Swaps in a nanobody against a Methylophaga protein

The target is the gamma-glutamylcyclotransferase AIG2-like domain-containing protein from Methylophaga.

Target sequence: MTEQNTYLFVYGTLMKDTNHSMAQLLTKHSEFICRASMQGQLYLIDYYPGAILSESKDDIVYGELYKLSNASWVLSQLDDYEECSSSFPEPHEYQRQLITIQTHAADFSLTLAWAYLYQYPLNNKPRIKNGQFEVRYTDTK

Starting nanobody, numbered sequentially rather than by an antibody scheme: QLQLVESGGGLVQAGGSMRLSCAASRNIGPYKMGWHRQAPGKQRELVAKIVSDIPVYADSVKGRFTISRDNTKNTVYLQMNSLKVEDTAVYYCAALDRVEYERYWGQGTQVTVSS

Backbone model:
């Protein structure tokens, strides 16, 4: 049942307007639905984000909701890119979980969506207190 | 573009030790760094990776291999102890760019373990 869910919540480098590779795979095989949020905390892992669930209603992580076409295939590609598929040794940095997402469309509804949640220790990682990861063009290019 | 250059490979007797190095052309802090290997006639497989100073190893090398990094030298190491003939492979350094989601590979270094 949950394996057939076709919604994906993204809060990091997969959000639209990010430049390359996995964002383009998502663009080709999904439809952007709306901006959305999860109840959680967002951390900066060097240059990329990691989110965890929180029991505090004041903790919000903002992102985007997508509906996947060919969800099983797309999710398998994302799992391999995140190195959390069964072919990768544990512990995995991210775990794909089905979570409750608040949509920020006119109806403000709740839905279930897949998300990649951070699994490694967060000691000494700065929290992104406003819950919004902003992808920036880096000087690496 | 990130460039990776492996060194330290060669011939070693079973039971011996060897250390591989991977020099990067820029700061490795943003990258998820790892080592893969490809034995003759087999698919390339993950040997070890290090993410935020947390190492992860394939079961076949746990307890024998150690990955480490030195960000001040932009270098990743693979210390290989108690080598077995089955460890014979070309070893590749890999970096995953989590921001632009690009993968970079070195050219590989041959490790040959003789009985």
């Amino acid at each position: 049942m949950t394996e057939q869910n076709t919604y994906l919540f993204v809060y990091g480098t997969l959000m639209k307007d990010t430049n390359h590779s996995m964002a383009q795979l998502l663009t080709k095989h999904s439809e952007f639905i709306c901006r959305a949020s999860m109840q959680g905390q967002l951390y900066l892992i060097d240059y990329y984000p990691g989110a965890i669930l929180s029991e505090s209603k004041d903790d919000i992580v903002y992102g985007e909701l997508y509906k996947l076409s060919n969800a099983s295939w797309v999710l398998s590609q994302l799992d391999d890119y995140e190195e959390c598929s069964s072919s990768f040794p544990e512990p995995h940095e991210y775990q794909r979980q089905l979570i409750t997402i608040q949509t920020h469309a006119a109806d403000f509804s709740l839905t279930l969506a897949w998300a990649y949640l951070y699994q490694y220790p967060l000691n000494n990682k700065p929290r992104i207190k406003n819950g919004q990861f902003e992808v920036r063009y880096t000087d690496t290019k | 573009q990130l460039q990776l250059v492996e060194s330290g490979g060669g011939l070693v007797q079973a039971g011996g030790s060897m250390r591989l190095s991977c020099a990067a052309s820029r700061n490795i802090g943003p990258y998820k760094m790892g080592w893969h290997r490809q034995a003759p006639g087999k698919q390339r497989e993950l040997v070890a990776k290090i993410v935020s100073d947390i190492p992860v190893y394939a079961d076949s090398v746990k307890g024998r291999f150690t990955i480490s990094r030195d960000n001040t030298k932009n270098t990743v190491y693979l210390q290989m102890n108690s080598l077995k003939v089955e460890d014979t492979a070309v070893y590749y350094c890999a970096a995953l760019d989590r921001v632009e989601y690009e993968r970079y590979w070195g050219q590989g270094t041959q490790v040959t373990v003789s009985s």

All structures and binding outcomes here are computed predictions, not measurements.

Problem 1. Binder R26, in CDR1, has no lasting contact with the target. Is R26Y predicted to make association less stable?

Solution. No, predicted stability is about the same. Y26 rests against target K141 without evident benefit, and the starting design remains the incumbent, the best so far.

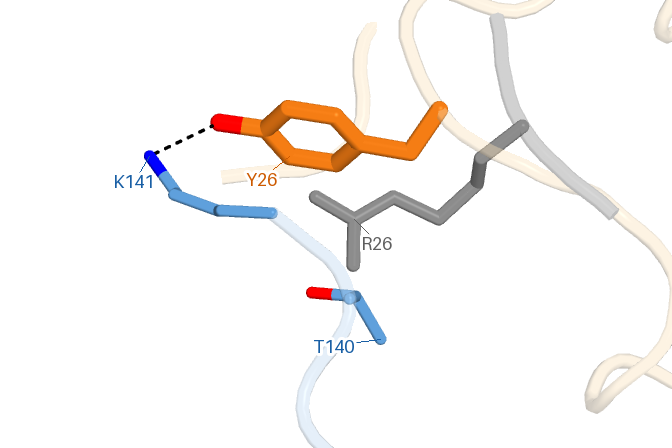
R26Y near target T140 and K141, with the old side chain gray, the new one orange and target residues blue. Only one of the repeated predictions is pictured each time, with dashes for its possible hydrogen bonds; the text counts only contacts that most of the models share.

Problem 2. In CDR3, binder R98 forms a salt bridge with target E82, lies against Y48 and Y94, and makes a backbone hydrogen bond to T13. Binder E100 touches target K141. Report the expected outcome of R98Q/E100N.

Solution. Binding is expected to improve, and both swaps are kept. Q98 hydrogen-bonds to target E82 and retains T13 and Y48, while N100 only grazes target H20. Binder L46 gains target F88, and binder R103 bonds to the backbone of target Y81. Neither swap can be credited alone.

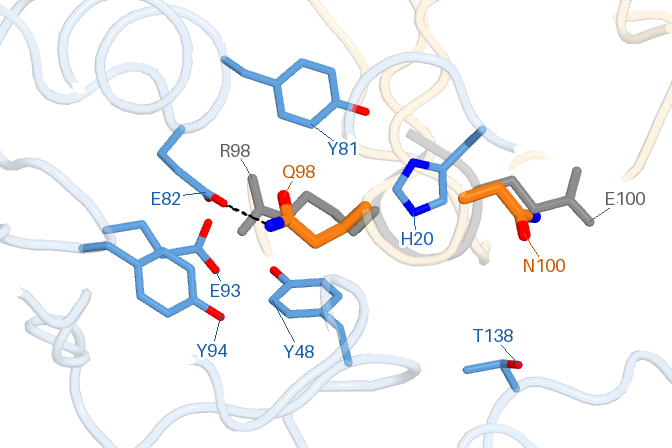
R98Q/E100N with target H20, Y48, Y81, E82 and Y94.

Problem 3. Binder I54, in CDR2, leans on target Y120. Determine whether predicted binding rises after I54Y.

Solution. Yes, it rises in the model, and Y54 joins the incumbent. It reaches target P91, Y120 and P121, and binder V56 now meets Y120 too. A broad ring probably covers this proline and tyrosine surface more fully.

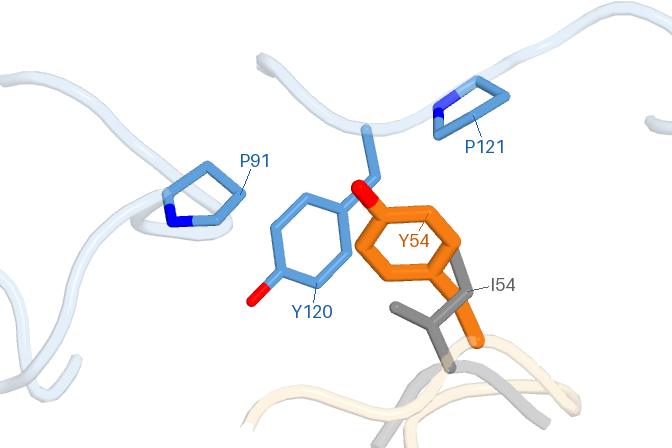
I54Y with target P91, Y120 and P121.

Problem 4. Binder Q98 touches target Y48 and hydrogen-bonds to E82 and T13. Consider Q98E. Does it raise, lower or preserve predicted binding?

Solution. It raises predicted binding and is carried forward. E98 keeps target T13 and Y48 but puts a negative charge beside E82, so its own contacts do not explain the gain. A new salt bridge from binder K32 to target E82 may compensate.

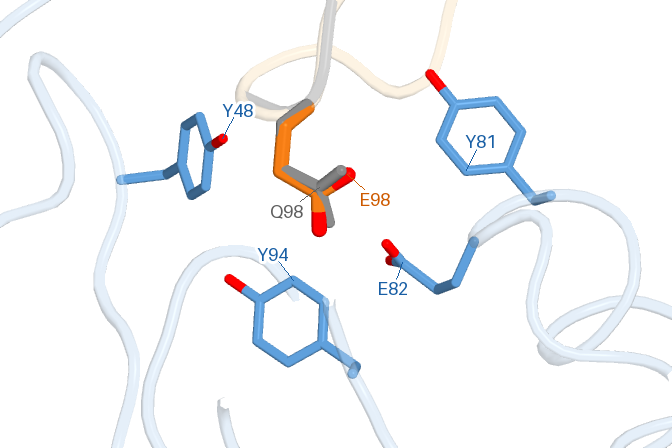
Q98E with target Y48, Y81, E82 and Y94.

Problem 5. Binder P30, in CDR1, sits against target Y47, and binder V99, in CDR3, against target T13 and Y47. Is P30K/V99L predicted to outperform the incumbent?

Solution. No, it is predicted to underperform and is dropped. K30 adds a backbone hydrogen bond to target Y47, and L99 reaches target F133. However, binder K32 loses its bridge to target E82, and binder E98 its backbone bond to target T13. Either swap might have shifted the loops.

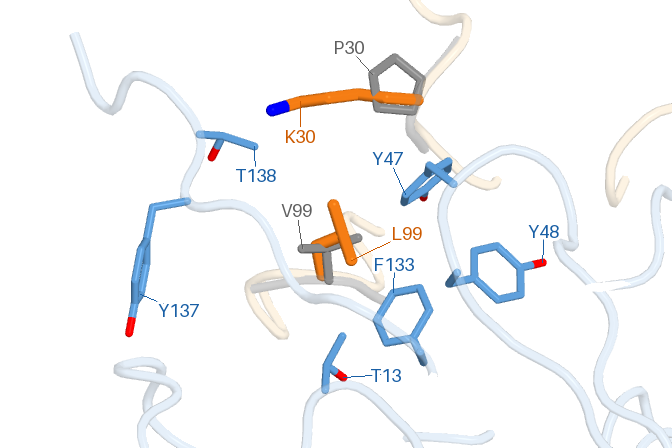
P30K/V99L with target T13, Y47, Y48 and F133.

Problem 6. Binder L96, in CDR3, rests on target Y81. Does L96R make the modelled association less stable?

Solution. No, the modelled association becomes more stable, and R96 is kept. It still touches target Y81 and adds packing and a salt bridge with E83. Arginine seems to suit a ring beside an acid, offering a long stem and a positive tip.

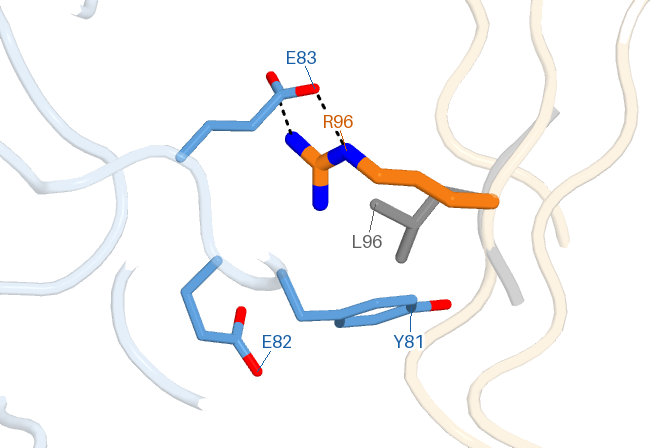
L96R with target Y81, E82 and E83.

Problem 7. Binder V51, in CDR2, contacts target E93 and Y120. Binder E98 contacts target T13 and Y48, close to E82 and E93. Report the expected outcome of V51H/E98Q.

Solution. Binding is expected to be greatly impaired, so the incumbent stands. H51 trades its old partners for target I45, D46 and Y48. Q98 hydrogen-bonds to target E82, whose bridge to binder K32 disappears. Trial 4 suggests that glutamine bears some of the cost, but the share due to histidine is unknown.

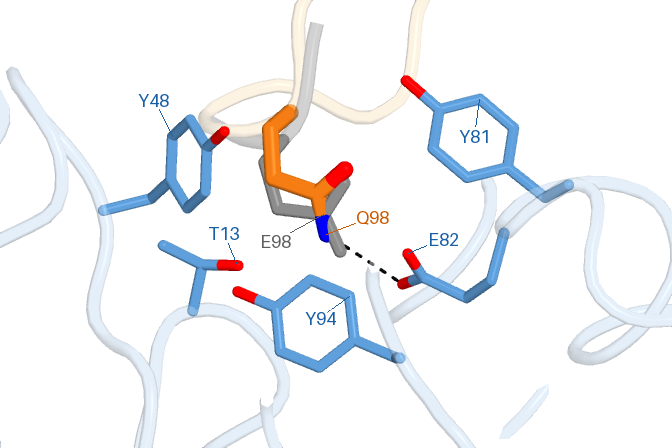
E98Q with target T13, Y48, Y81, E82 and Y94.

Problem 8. Binder R103, in CDR3, forms a salt bridge with target E83. Determine whether predicted binding rises after R103D.

Solution. No, predicted binding falls, and R103 stays. D103 finds no stable partner, and other links lapse, including that of binder K32 with target E82. The likely cause is replacing an attraction to this acidic patch with a like charge.

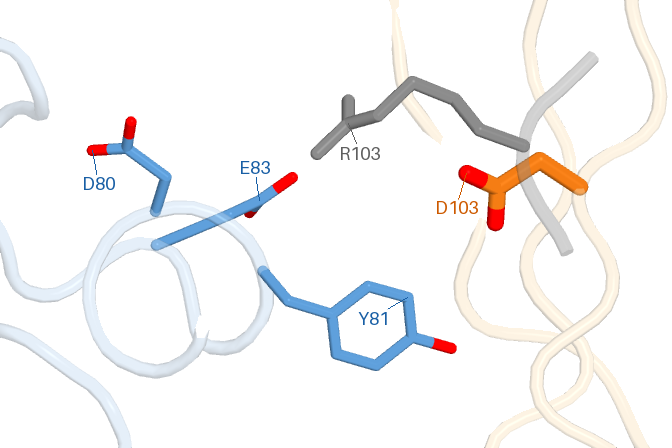
R103D with target D80, Y81 and E83.

Problem 9. Binder V99 now lies against target Y47 and T138. Does V99P raise, lower or preserve predicted binding?

Solution. It lowers predicted binding and is discarded. P99 keeps both contacts and gains a backbone bond to target H20, but binder E98 and Y101 lose their hydrogen bonds to target T13. Proline's constrained backbone may distort the loop.

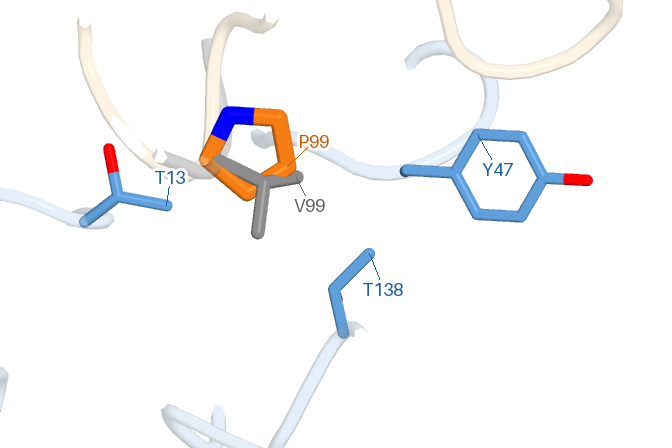
V99P with target T13, Y47 and T138.

Problem 10. Binder S52, in CDR2, hydrogen-bonds to target D46 and K125. Is S52M expected to outperform the incumbent?

Solution. No, expected performance is on par, and serine stays. M52 gives up both bonds and rests against target D46. Perhaps that packing offsets the loss, or the bonds contribute little.

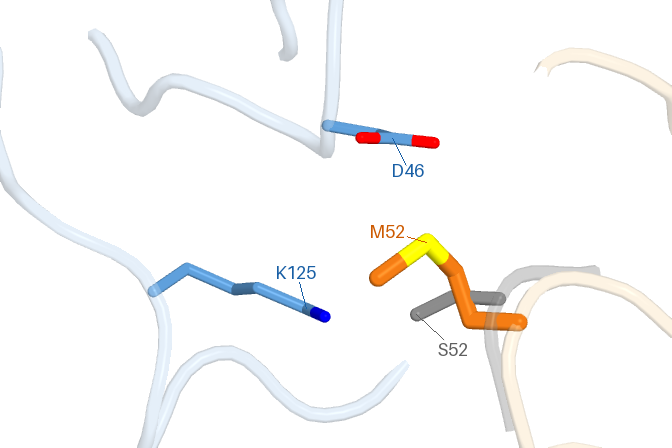
S52M with target D46 and K125.

Problem 11. Binder Y57, in CDR2, only brushes target P89. Is Y57F predicted to make association less stable?

Solution. No, predicted stability is about the same, leaving the incumbent unchanged. F57 is just as peripheral, so the hydroxyl appears to matter little.

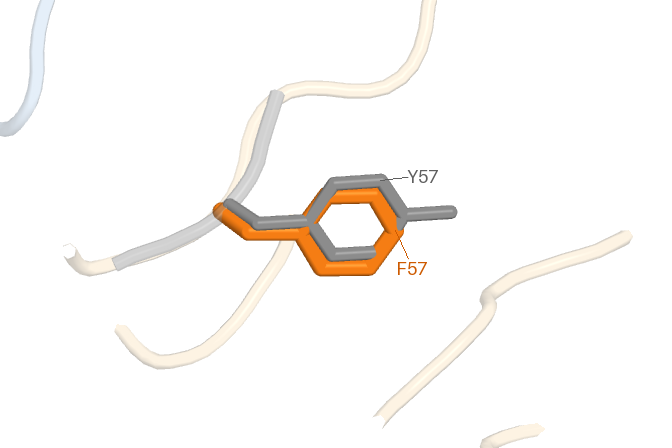
Y57F, with no target residue near enough to draw.

Problem 12. Binder K32, in CDR1, touches target Y48 and forms salt bridges with E82 and E93. Binder V56, in CDR2, meets target P89, P91 and Y120. Report the expected outcome of K32Q/V56I.

Solution. Binding is expected to be impaired, and neither swap is kept. I56 has the same partners as valine, while Q32 hydrogen-bonds to target Y48 and E93. Losing the salt bridges is a plausible cause, though this trial cannot separate the swaps.

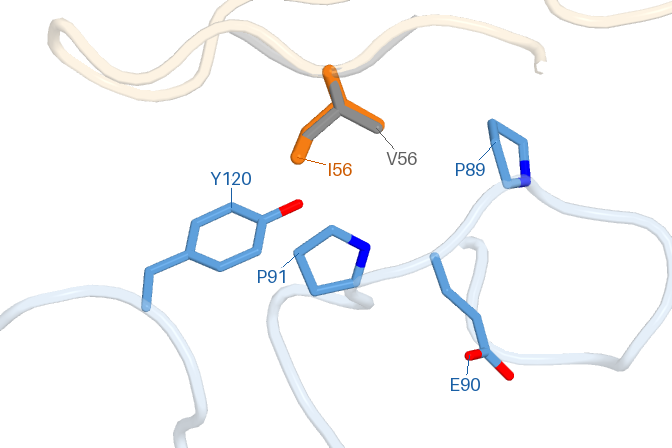
V56I with target P89, E90, P91 and Y120.

Problem 13. Binder Y101, in CDR3, hydrogen-bonds to target T13 and nestles among L14, H20, M22 and Y81. Determine whether predicted binding rises after Y101F.

Solution. No, the prediction stays flat, and tyrosine remains. F101 loses the hydrogen bond but keeps the packing, suggesting that the ring matters more than the hydroxyl.

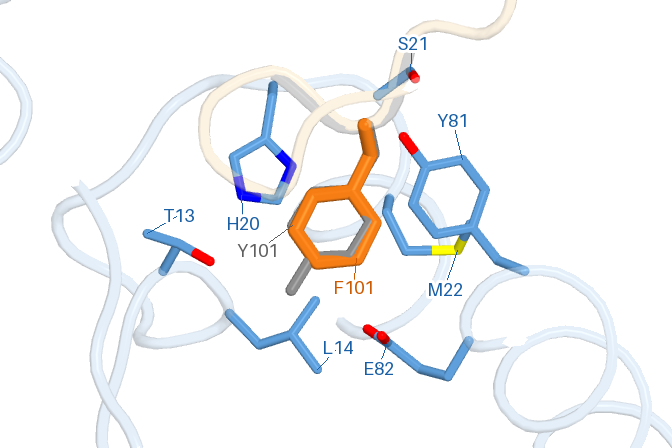
Y101F with target T13, L14, H20, M22 and Y81.

Problem 14. Binder K49, in CDR2, makes a salt bridge with target E83. Consider K49N. Does it raise, lower or preserve predicted binding?

Solution. It lowers predicted binding, so lysine stays. N49 hydrogen-bonds to target E83, but a short neutral amide apparently cannot replace the charge pair.

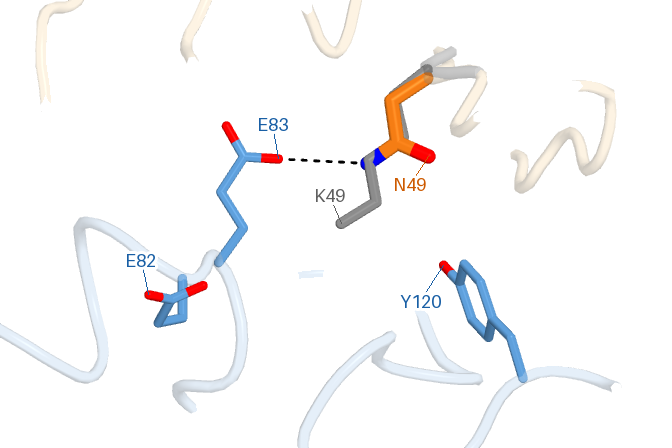
K49N with target E82, E83 and Y120.

Problem 15. Binder R96 lies against target Y81 and pairs with E83. Is R96P predicted to outperform the incumbent?

Solution. No, it is predicted to underperform by a wide margin and is dropped. P96 has no lasting target contact, binder K32 loses target E82, and binder V99 leaves target Y47 and T138. Proline probably reshapes CDR3 as well as removing a useful charge.

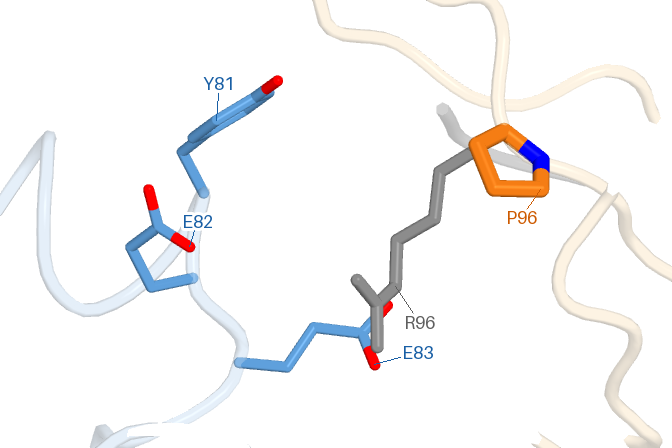
R96P with target Y81, E82 and E83.

Problem 16. Binder P30 touches target Y47 and T140, and binder D97, in CDR3, makes a backbone hydrogen bond to target Y81. Does P30S/D97K make the modelled association less stable?

Solution. Yes, it becomes far less stable in the model, and the incumbent stands. S30 adds a backbone bond to target Y47 but loses T140, while K97 merely skims target Y81. Binder K32, R96 and E98 lose their links to target E82, Y81 and T13, respectively. The loops may have moved, through either swap or both.

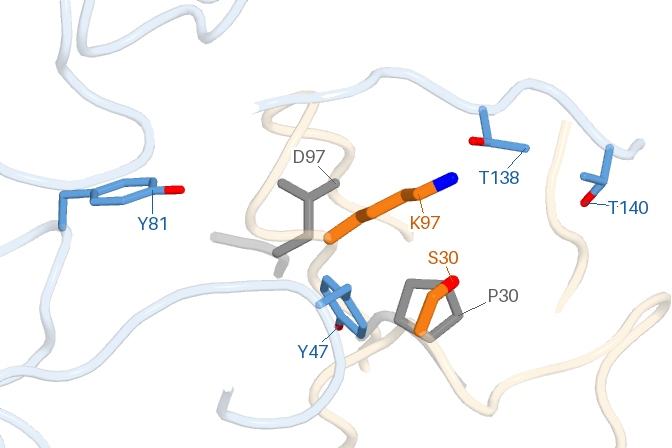
P30S/D97K with target Y47, Y81, T138 and T140.

The best design overall carries I54Y/L96R/R98E/E100N. It is predicted to bind far better than the start, with a confidently modelled interface.

Final sequence: QLQLVESGGGLVQAGGSMRLSCAASRNIGPYKMGWHRQAPGKQRELVAKIVSDYPVYADSVKGRFTISRDNTKNTVYLQMNSLKVEDTAVYYCAARDEVNYERYWGQGTQVTVSS

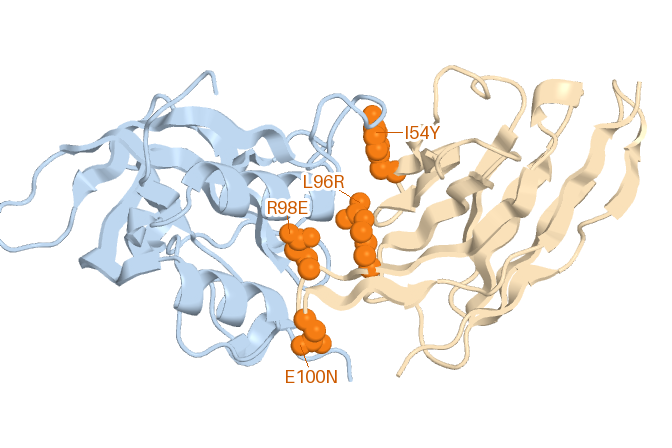
The final complex, with the target pale blue, the binder pale orange and side chains that differ from the start as orange spheres.

The predictions favor positive side chains facing the target's acids: binder K49, R96 and R103 at target E83, and probably binder K32 at target E82 and E93. Binder position 98 is the exception, where glutamate beats glutamine despite the nearby acids. They also favor tyrosine at binder 54 against target P91, Y120 and P121, and accept either tyrosine or phenylalanine at binder 101. The swaps tried at binder 26, 52 and 57 make little difference.

The predictions disfavor removing or reversing those positive charges and placing proline at binder 96 or 99. Keeping binder P30, V51, V56 and D97 looks prudent, though each is changed only alongside another swap. Designs predicted to bind worse often lose the bridge from binder K32 to target E82 or the backbone bond from binder E98 to target T13, so both appear worth preserving.